The starting design was a nanobody (VHH) modelled against a PRC-barrel domain-containing protein from Dermabacter. All structures and binding effects described here were computed, and none were measured.

Target sequence: MATEVELDRLRNALVRDASGARLGKVCEIFLNDRTQKISFVTLALGPFGTREIYIPYEYIDLDESGPRTAVRREILEDAPRANGLGHLTFTQEEQLREYYESAVIADPHSSPHD

Starting nanobody: EVQLVESGGRLVRTGGSLRLSCAASGFKFPIDLMGWFRQAPGKEREVVAAIYNDGSEKWHADSVKGRFTISRDNAKNTVYLQMNSLKPEDTAVYYCAARAQDEERGRLEMYWGQGTQVTVSS

The two are predicted to dock like this:
Amino acid sequence: MATEVELDRLRNALVRDASGARLGKVCEIFLNDRTQKISFVTLALGPFGTREIYIPYEYIDLDESGPRTAVRREILEDAPRANGLGHLTFTQEEQLREYYESAVIADPHSSPHD
Amino acid sequence: EVQLVESGGRLVRTGGSLRLSCAASGFKFPIDLMGWFRQAPGKEREVVAAIYNDGSEKWHADSVKGRFTISRDNAKNTVYLQMNSLKPEDTAVYYCAARAQDEERGRLEMYWGQGTQVTVSS
């Protein structure tokens, strides 16, 4: 279950990659209806925030320094897009999870956080 | 009045080089971020490169990485895009962009130049 502290820390937070380089700000936070845990977030990717992408929350590591991901920028940039309606369909969620599972396994530099 | 003025776009052959300049003026607050976008005919405008206010962090799109380099002259409030190994696919109108605080709204806003045409011939 997502806490108010966790949600407050994620709102508009700048996500960084493993090297500390800026990736983008969190735009939207999606909760699983049953568990009330965070399922996905969106990032306004790129320096100007002009490309919004979805990432499963399991790839985000939130510590005292803020949110980080080991998923490389190139993988994020190629992620499947969804309509910006603030709702993911079952098919869209499955496509996103399958994309990230495949891309992360294939990337020798990307790994789940330690 | 806030202005971004691009210059340097021209016709160049494949494999050639070109340097674009963008001079910023009239900003009342420090510019947070400057960069270059491009728009080819029939395509959406895309970000090409960006540089943060202090010049310490640069960003380049994968399609231009290793060929284009953004730089900044803080004394002149000017950014440059050095474009090497140009390809026909780089043909586009290149727009300078800046993100800066808008005095009236108190939030970050995007400002755009008028664009400069780059054409790369086969």

Residues are numbered sequentially along each chain, without an antibody numbering scheme. The nanobody sat around a target loop carrying P47 and F48. Its L33, V47 and A50 lay against both residues, while its F37, A97, R99 and M110 rested on F48. Binder F37 also touched target T50, and binder R99 gave a hydrogen bond to the backbone of P47.

Target arginines made up most of the remaining site. R22, in another loop, lay against Y52 and E57 of the binder's CDR2 and formed a salt bridge with E57. R73, in a helix, touched binder W59, made a backbone hydrogen bond with H60 and paired with D62. Some like charges were close there too: binder D62 sat near target E74 and E77, and binder K65 near R73. Each mutant was compared with the baseline, meaning the best design so far.

With the CDR1 swap F29N, the modelled complex seemed about as tightly bound as before. F29 had no lasting contact with the target, so replacing its ring with a small polar amide removed no obvious interaction. The mutant could not be placed reliably, however, and the starting design remained the baseline.

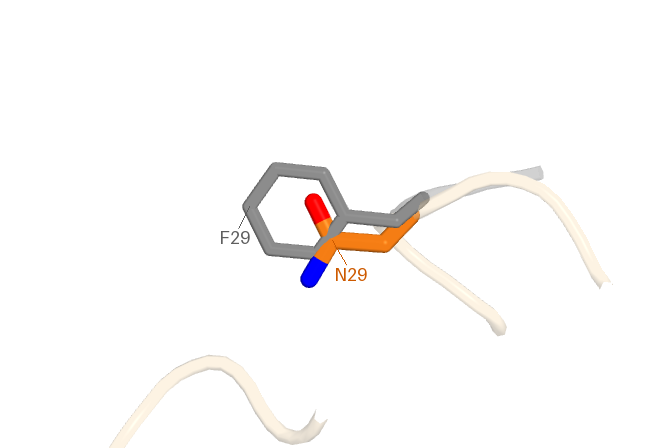
F29N laid onto the earlier pose, with the old side chain gray and the new one orange; target residues, blue in these close-ups, are too distant to appear here. Dashes in these pictures mark polar contacts in a single prediction; the discussion ignores those that don't recur across predictions.

The CDR2 swap A50I was a predicted step back from the baseline. The alanine's methyl group had fitted against target P47 and F48. No dependable pose emerged for the isoleucine, but a reasonable inference was that a larger, branched side chain crowded the loop, however well its hydrophobic character suited it.

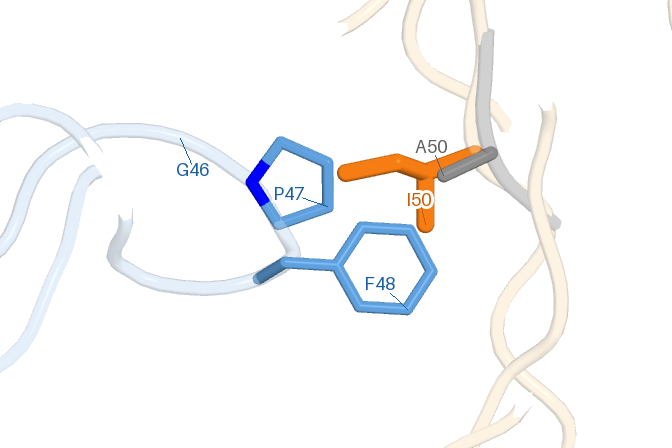
A50I laid onto the earlier pose, with target G46, P47 and F48.

For G35Q in CDR1, predicted affinity declined from the baseline. Glycine, which has no side chain, had only grazed target F48. The mutant's placement was uncertain, but glutamine would plausibly have pushed both bulk and a polar amide into space needed by the aromatic ring.

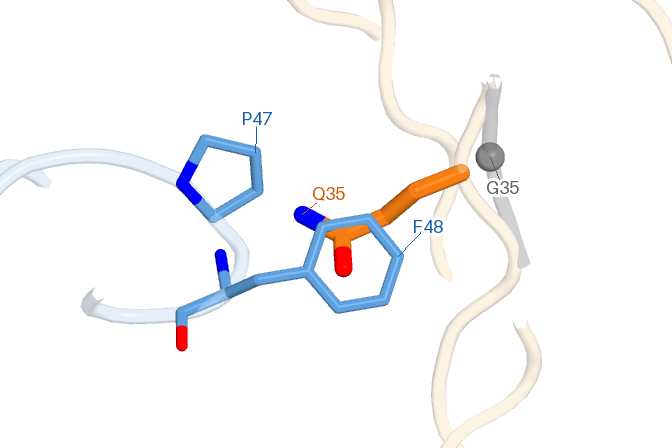
G35Q laid onto the earlier pose, with target P47 and F48.

Versus the baseline, the mutant combining L33F in CDR1 and A97G in CDR3 was predicted to bind worse. L33 had touched target P47 and F48, and A97 had touched F48; the new contacts could not be established. Phenylalanine may have crowded the loop, or glycine may have removed support and loosened CDR3, but the two effects could not be separated.

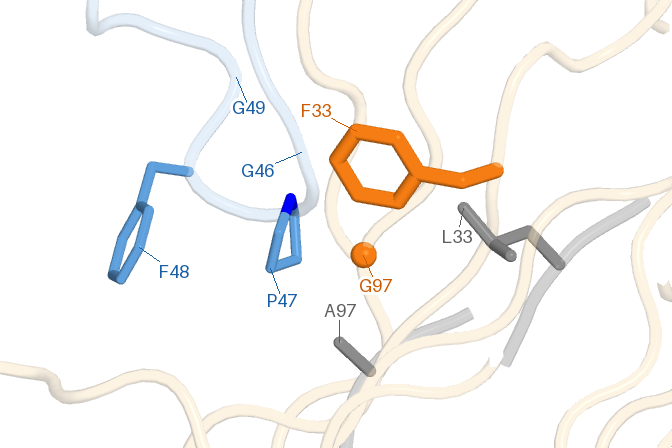
L33F and A97G, with target G46, P47, F48 and G49.

The CDR2 swap W59N was classed as reducing predicted affinity. The broad tryptophan ring had lain against both target P47 and R73, spanning loop and helix. The mutant had no trustworthy pose, although asparagine was probably too small and polar to cover the same surface.

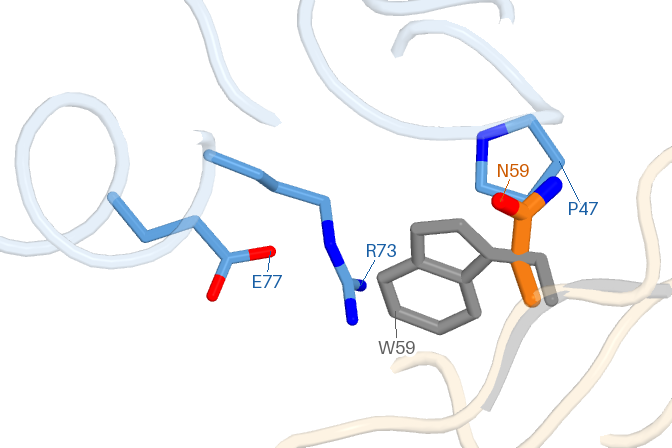
W59N laid onto the earlier pose, with target P47, R73 and E77.

With W59Q, the modelled complex seemed more loosely bound than the baseline. Glutamine reaches one carbon farther than asparagine, yet it too left the pose unresolved. Together, these mutants suggested that target P47 and R73 favored a large flat neighbor, as prolines and arginines often do.

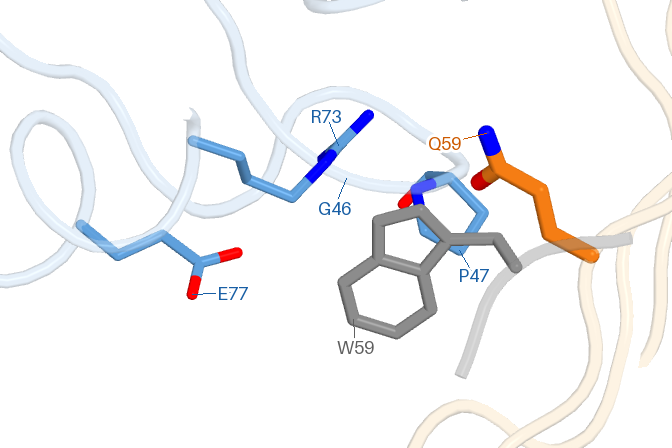
W59Q, with target G46, P47, R73 and E77.

The paired CDR3 swaps L108E and M110I were a predicted improvement on the baseline. Isoleucine kept the methionine's contact with target F48, while position 108 had no stable partner before or after. Binder V47 and A50 both lost contact with F48. The stiffer, branched isoleucine may have seated the ring differently, but the contacts did not clearly explain the gain, and neither swap could be credited alone. Both were carried forward.

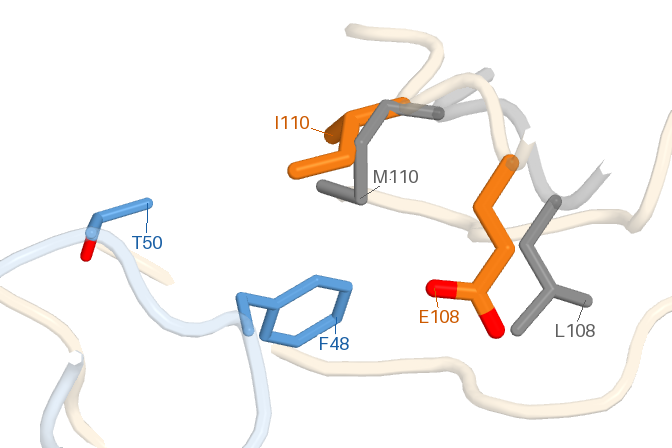
M110I and L108E, with target F48 and T50.

For G35L together with E57Q, predicted affinity fell far below the new baseline. G35 had lightly brushed target F48, and E57 had lain along target R22 in a salt bridge. Without a reliable pose, two explanations remained plausible: leucine intruded on the space for F48, and neutral glutamine gave up the charge pairing with R22. Either or both could have contributed.

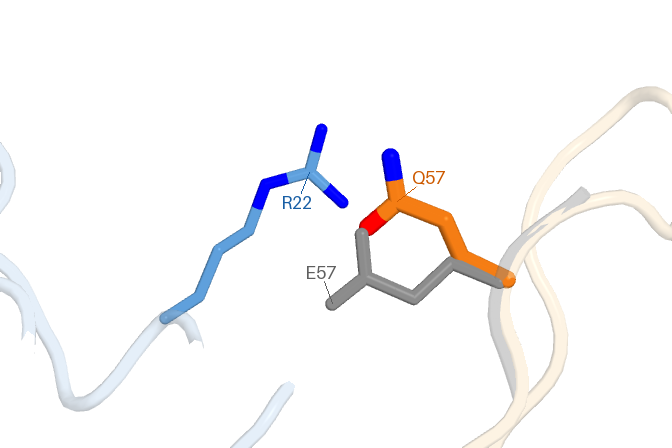
E57Q laid onto the earlier pose, with target R22.

Compared with the baseline, A97M was expected to bind worse. The alanine already reached target F48, so the much longer methionine probably had too little room, although its position could not be determined. Glycine had also fared worse here, but only alongside L33F, so the evidence against added bulk was the more direct.

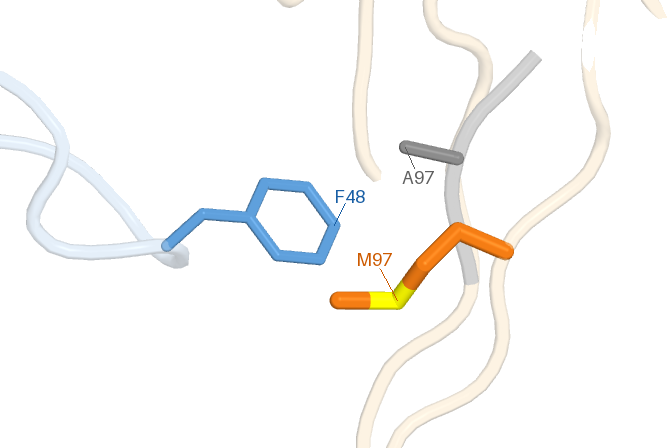
A97M, with target F48.

The CDR1 swap D32E came out as roughly neutral for predicted affinity. It kept the negative charge and lengthened the side chain by one carbon. Despite lying next to binder L33, neither acid held a contact with the target, and the baseline kept D32.

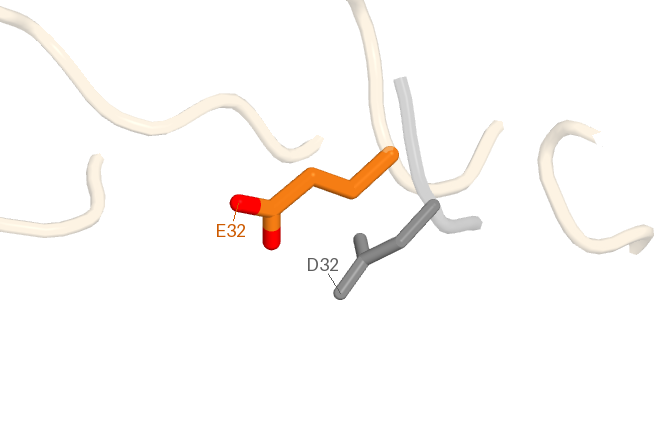
D32E, with no target residue close enough to be drawn.

With E57D, the modelled complex seemed about as tightly bound as the baseline. The shorter aspartate preserved the salt bridge to target R22 but no longer rested against that residue, and binder Y52 lost its contact with R22 as well. This suggested that charge mattered more than reach at position 57. The swap was not kept.

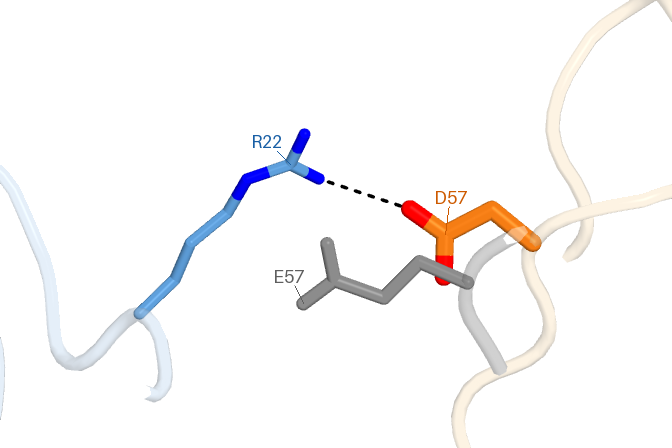
E57D, with target R22.

The CDR1 swap L33V was a computed advance on the baseline. Leucine had touched target P47 and F48, whereas the shorter valine touched only F48. Meanwhile, binder V47 regained its contact with F48, and Y52 came to rest on P47. A smaller hydrophobic side chain may have let the loop settle better among its neighbors, a reading consistent with the decline of the mutant containing L33F. V33 joined the baseline.

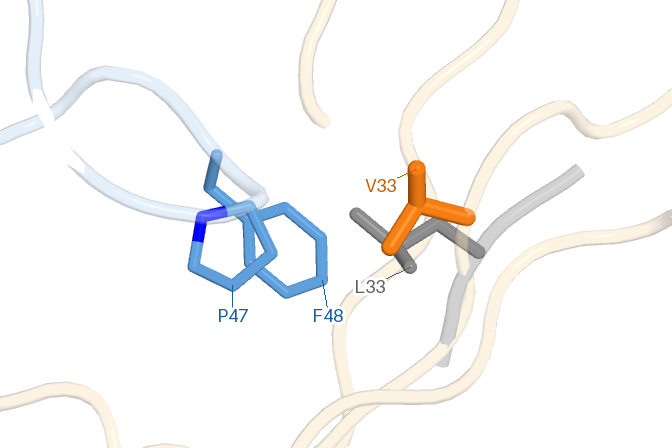
L33V, with target P47 and F48.

For G35A combined with Y52S, predicted affinity dropped steeply from the baseline. Y52 had by then been lying against both target R22 and P47, with G35 at the very edge of F48. The mutant could not be positioned with confidence. Serine probably could not replace the tyrosine's broad surface, and even a methyl group at position 35 may have crowded F48, but neither swap was tested alone.

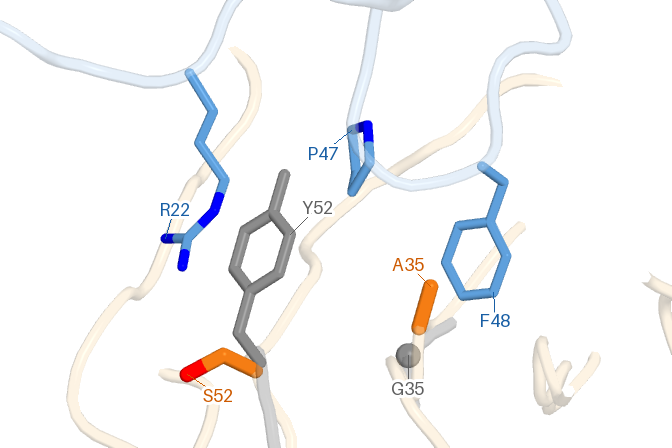
Y52S and G35A laid onto the earlier pose, with target R22, P47 and F48.

Versus the baseline, the CDR2 swap G55D was predicted to bind better. Glycine had made no persistent contact, whereas aspartate formed a salt bridge with target R22. Arginine can engage several carboxylates at once, so an additional acid near binder E57 plausibly suited it. The gain came even though binder R99 now sat near the like charge of target K25. D55 was carried forward.

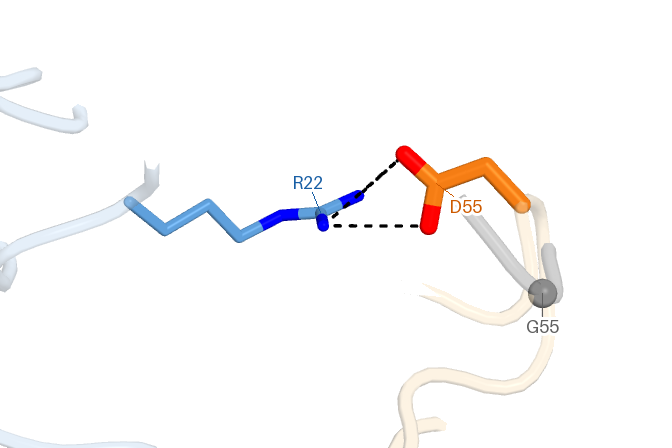
G55D, with the old binder laid onto the new pose and target R22 drawn.

The CDR2 swap K58T was classed as about neutral for predicted affinity. Although its neighbors E57 and W59 both met the target, neither lysine nor threonine did so consistently. Removing this positive charge apparently mattered little, and the baseline stood.

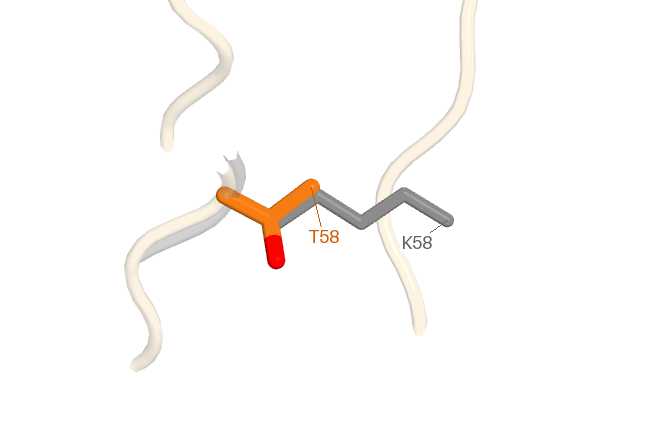
K58T, with no target residue near enough to be shown.

With the CDR3 charge reversal E104R, the modelled complex seemed about as tightly bound as before. Neither side chain engaged the target directly. Binder E108, which in the current baseline had a salt bridge with target K25, lost that pairing in the mutant, suggesting that the bridge contributed little. E104 was retained.

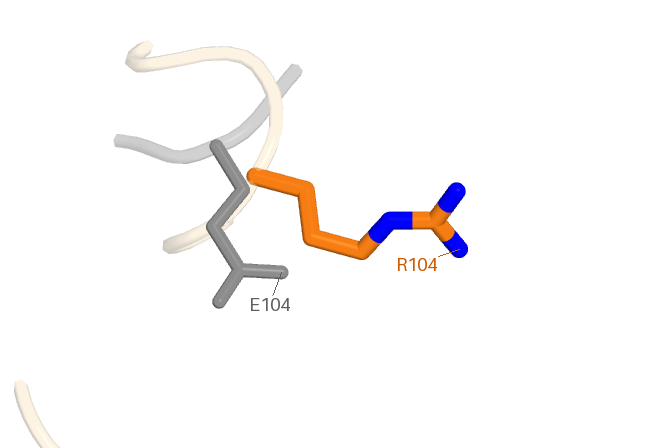
E104R, with no target residue close enough to be drawn.

The CDR3 swap R99L was a predicted regression from the baseline. Leucine still touched target F48 and removed the like charge near K25, but it could not donate the hydrogen bond to the backbone of P47. Backbone hydrogen bonds also disappeared between binder E57 and target R22, and between binder H60 and target R73. The arginine may therefore have helped align the whole interface, outweighing any repulsion from K25.

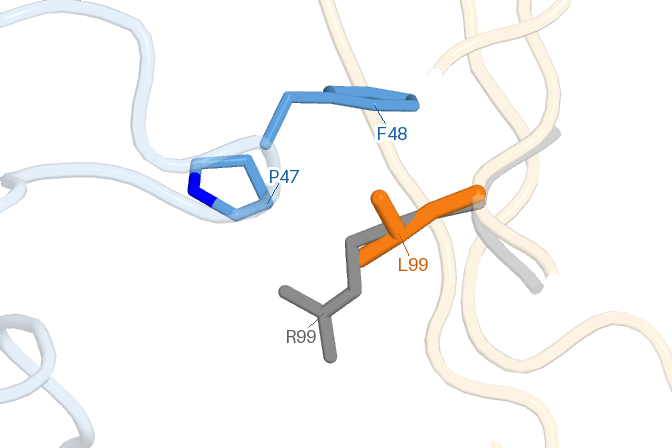
R99L, with target P47 and F48.

For D54W in CDR2, computed affinity declined from the baseline. In that baseline D54 formed a salt bridge with target R22. Tryptophan found no regular partner, and binder E57 lost its hydrogen bond to the R22 backbone. The swap appeared to trade a useful charge for a large ring with nothing to rest on.

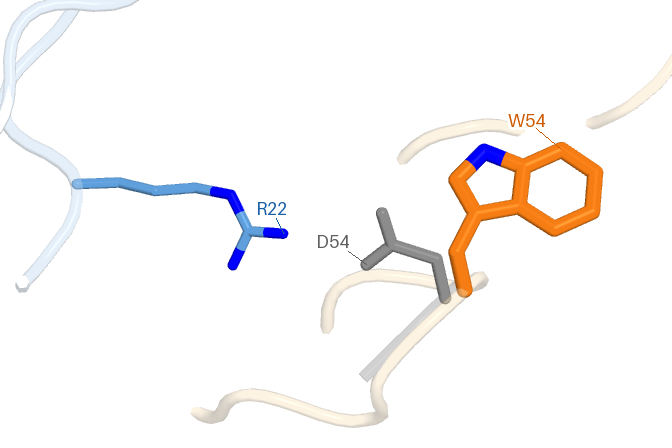
D54W, with target R22.

Against the baseline, the CDR3 swap R105T was predicted to bind about equally well. Neither arginine nor threonine kept a contact with the target. Binder R99 was no longer close to target K25, but that relief brought no evident gain, and the swap was not adopted.

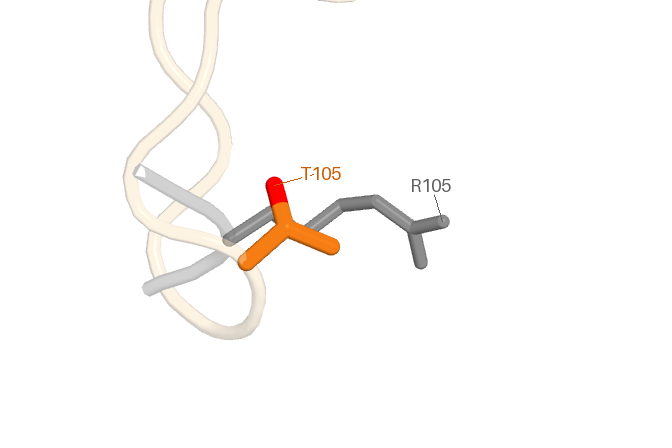
R105T, with no target residue near enough to be shown.

The best design overall carried L33V, G55D, L108E and M110I. It was predicted to bind far better than the start, although confidence in its modelled interface was only moderate.

Final nanobody: EVQLVESGGRLVRTGGSLRLSCAASGFKFPIDVMGWFRQAPGKEREVVAAIYNDDSEKWHADSVKGRFTISRDNAKNTVYLQMNSLKPEDTAVYYCAARAQDEERGREEIYWGQGTQVTVSS

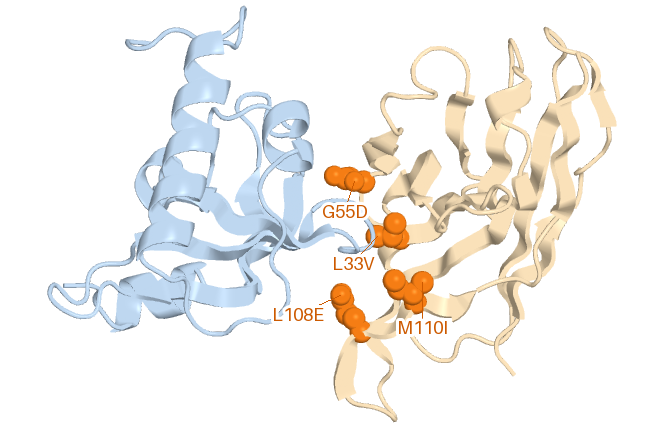
The whole final complex, with the target pale blue, the binder pale orange and the side chains that differ from the start as orange spheres.

Taken together, the predictions favored a close-fitting hydrophobic pocket for target P47 and F48. Binder V33, F37, V47, A97 and I110 surrounded F48, while A50, Y52 and W59 met P47. Valine was preferred to leucine at 33, and small residues were preferred at 35, 50 and 97. Isoleucine at 110 was favored as part of a pair with E108. At the rim, the predictions favored tryptophan at 59, spanning target P47 and R73, and arginine at 99, bonding to the loop's backbone. Binder H60 and D62 also held R73 but were never varied.

Around target R22, the predictions favored acids at binder positions 54, 55 and 57, with either aspartate or glutamate serving at 57, and probably an aromatic ring at 52. Swaps at 29, 32, 58, 104 and 105, which lacked lasting target contacts, made little predicted difference. The changes to avoid, by these predictions, were adding bulk inside the pocket, replacing its aromatic rim with small polar side chains, giving up the hydrogen bond from R99, and removing negative charge beside target R22.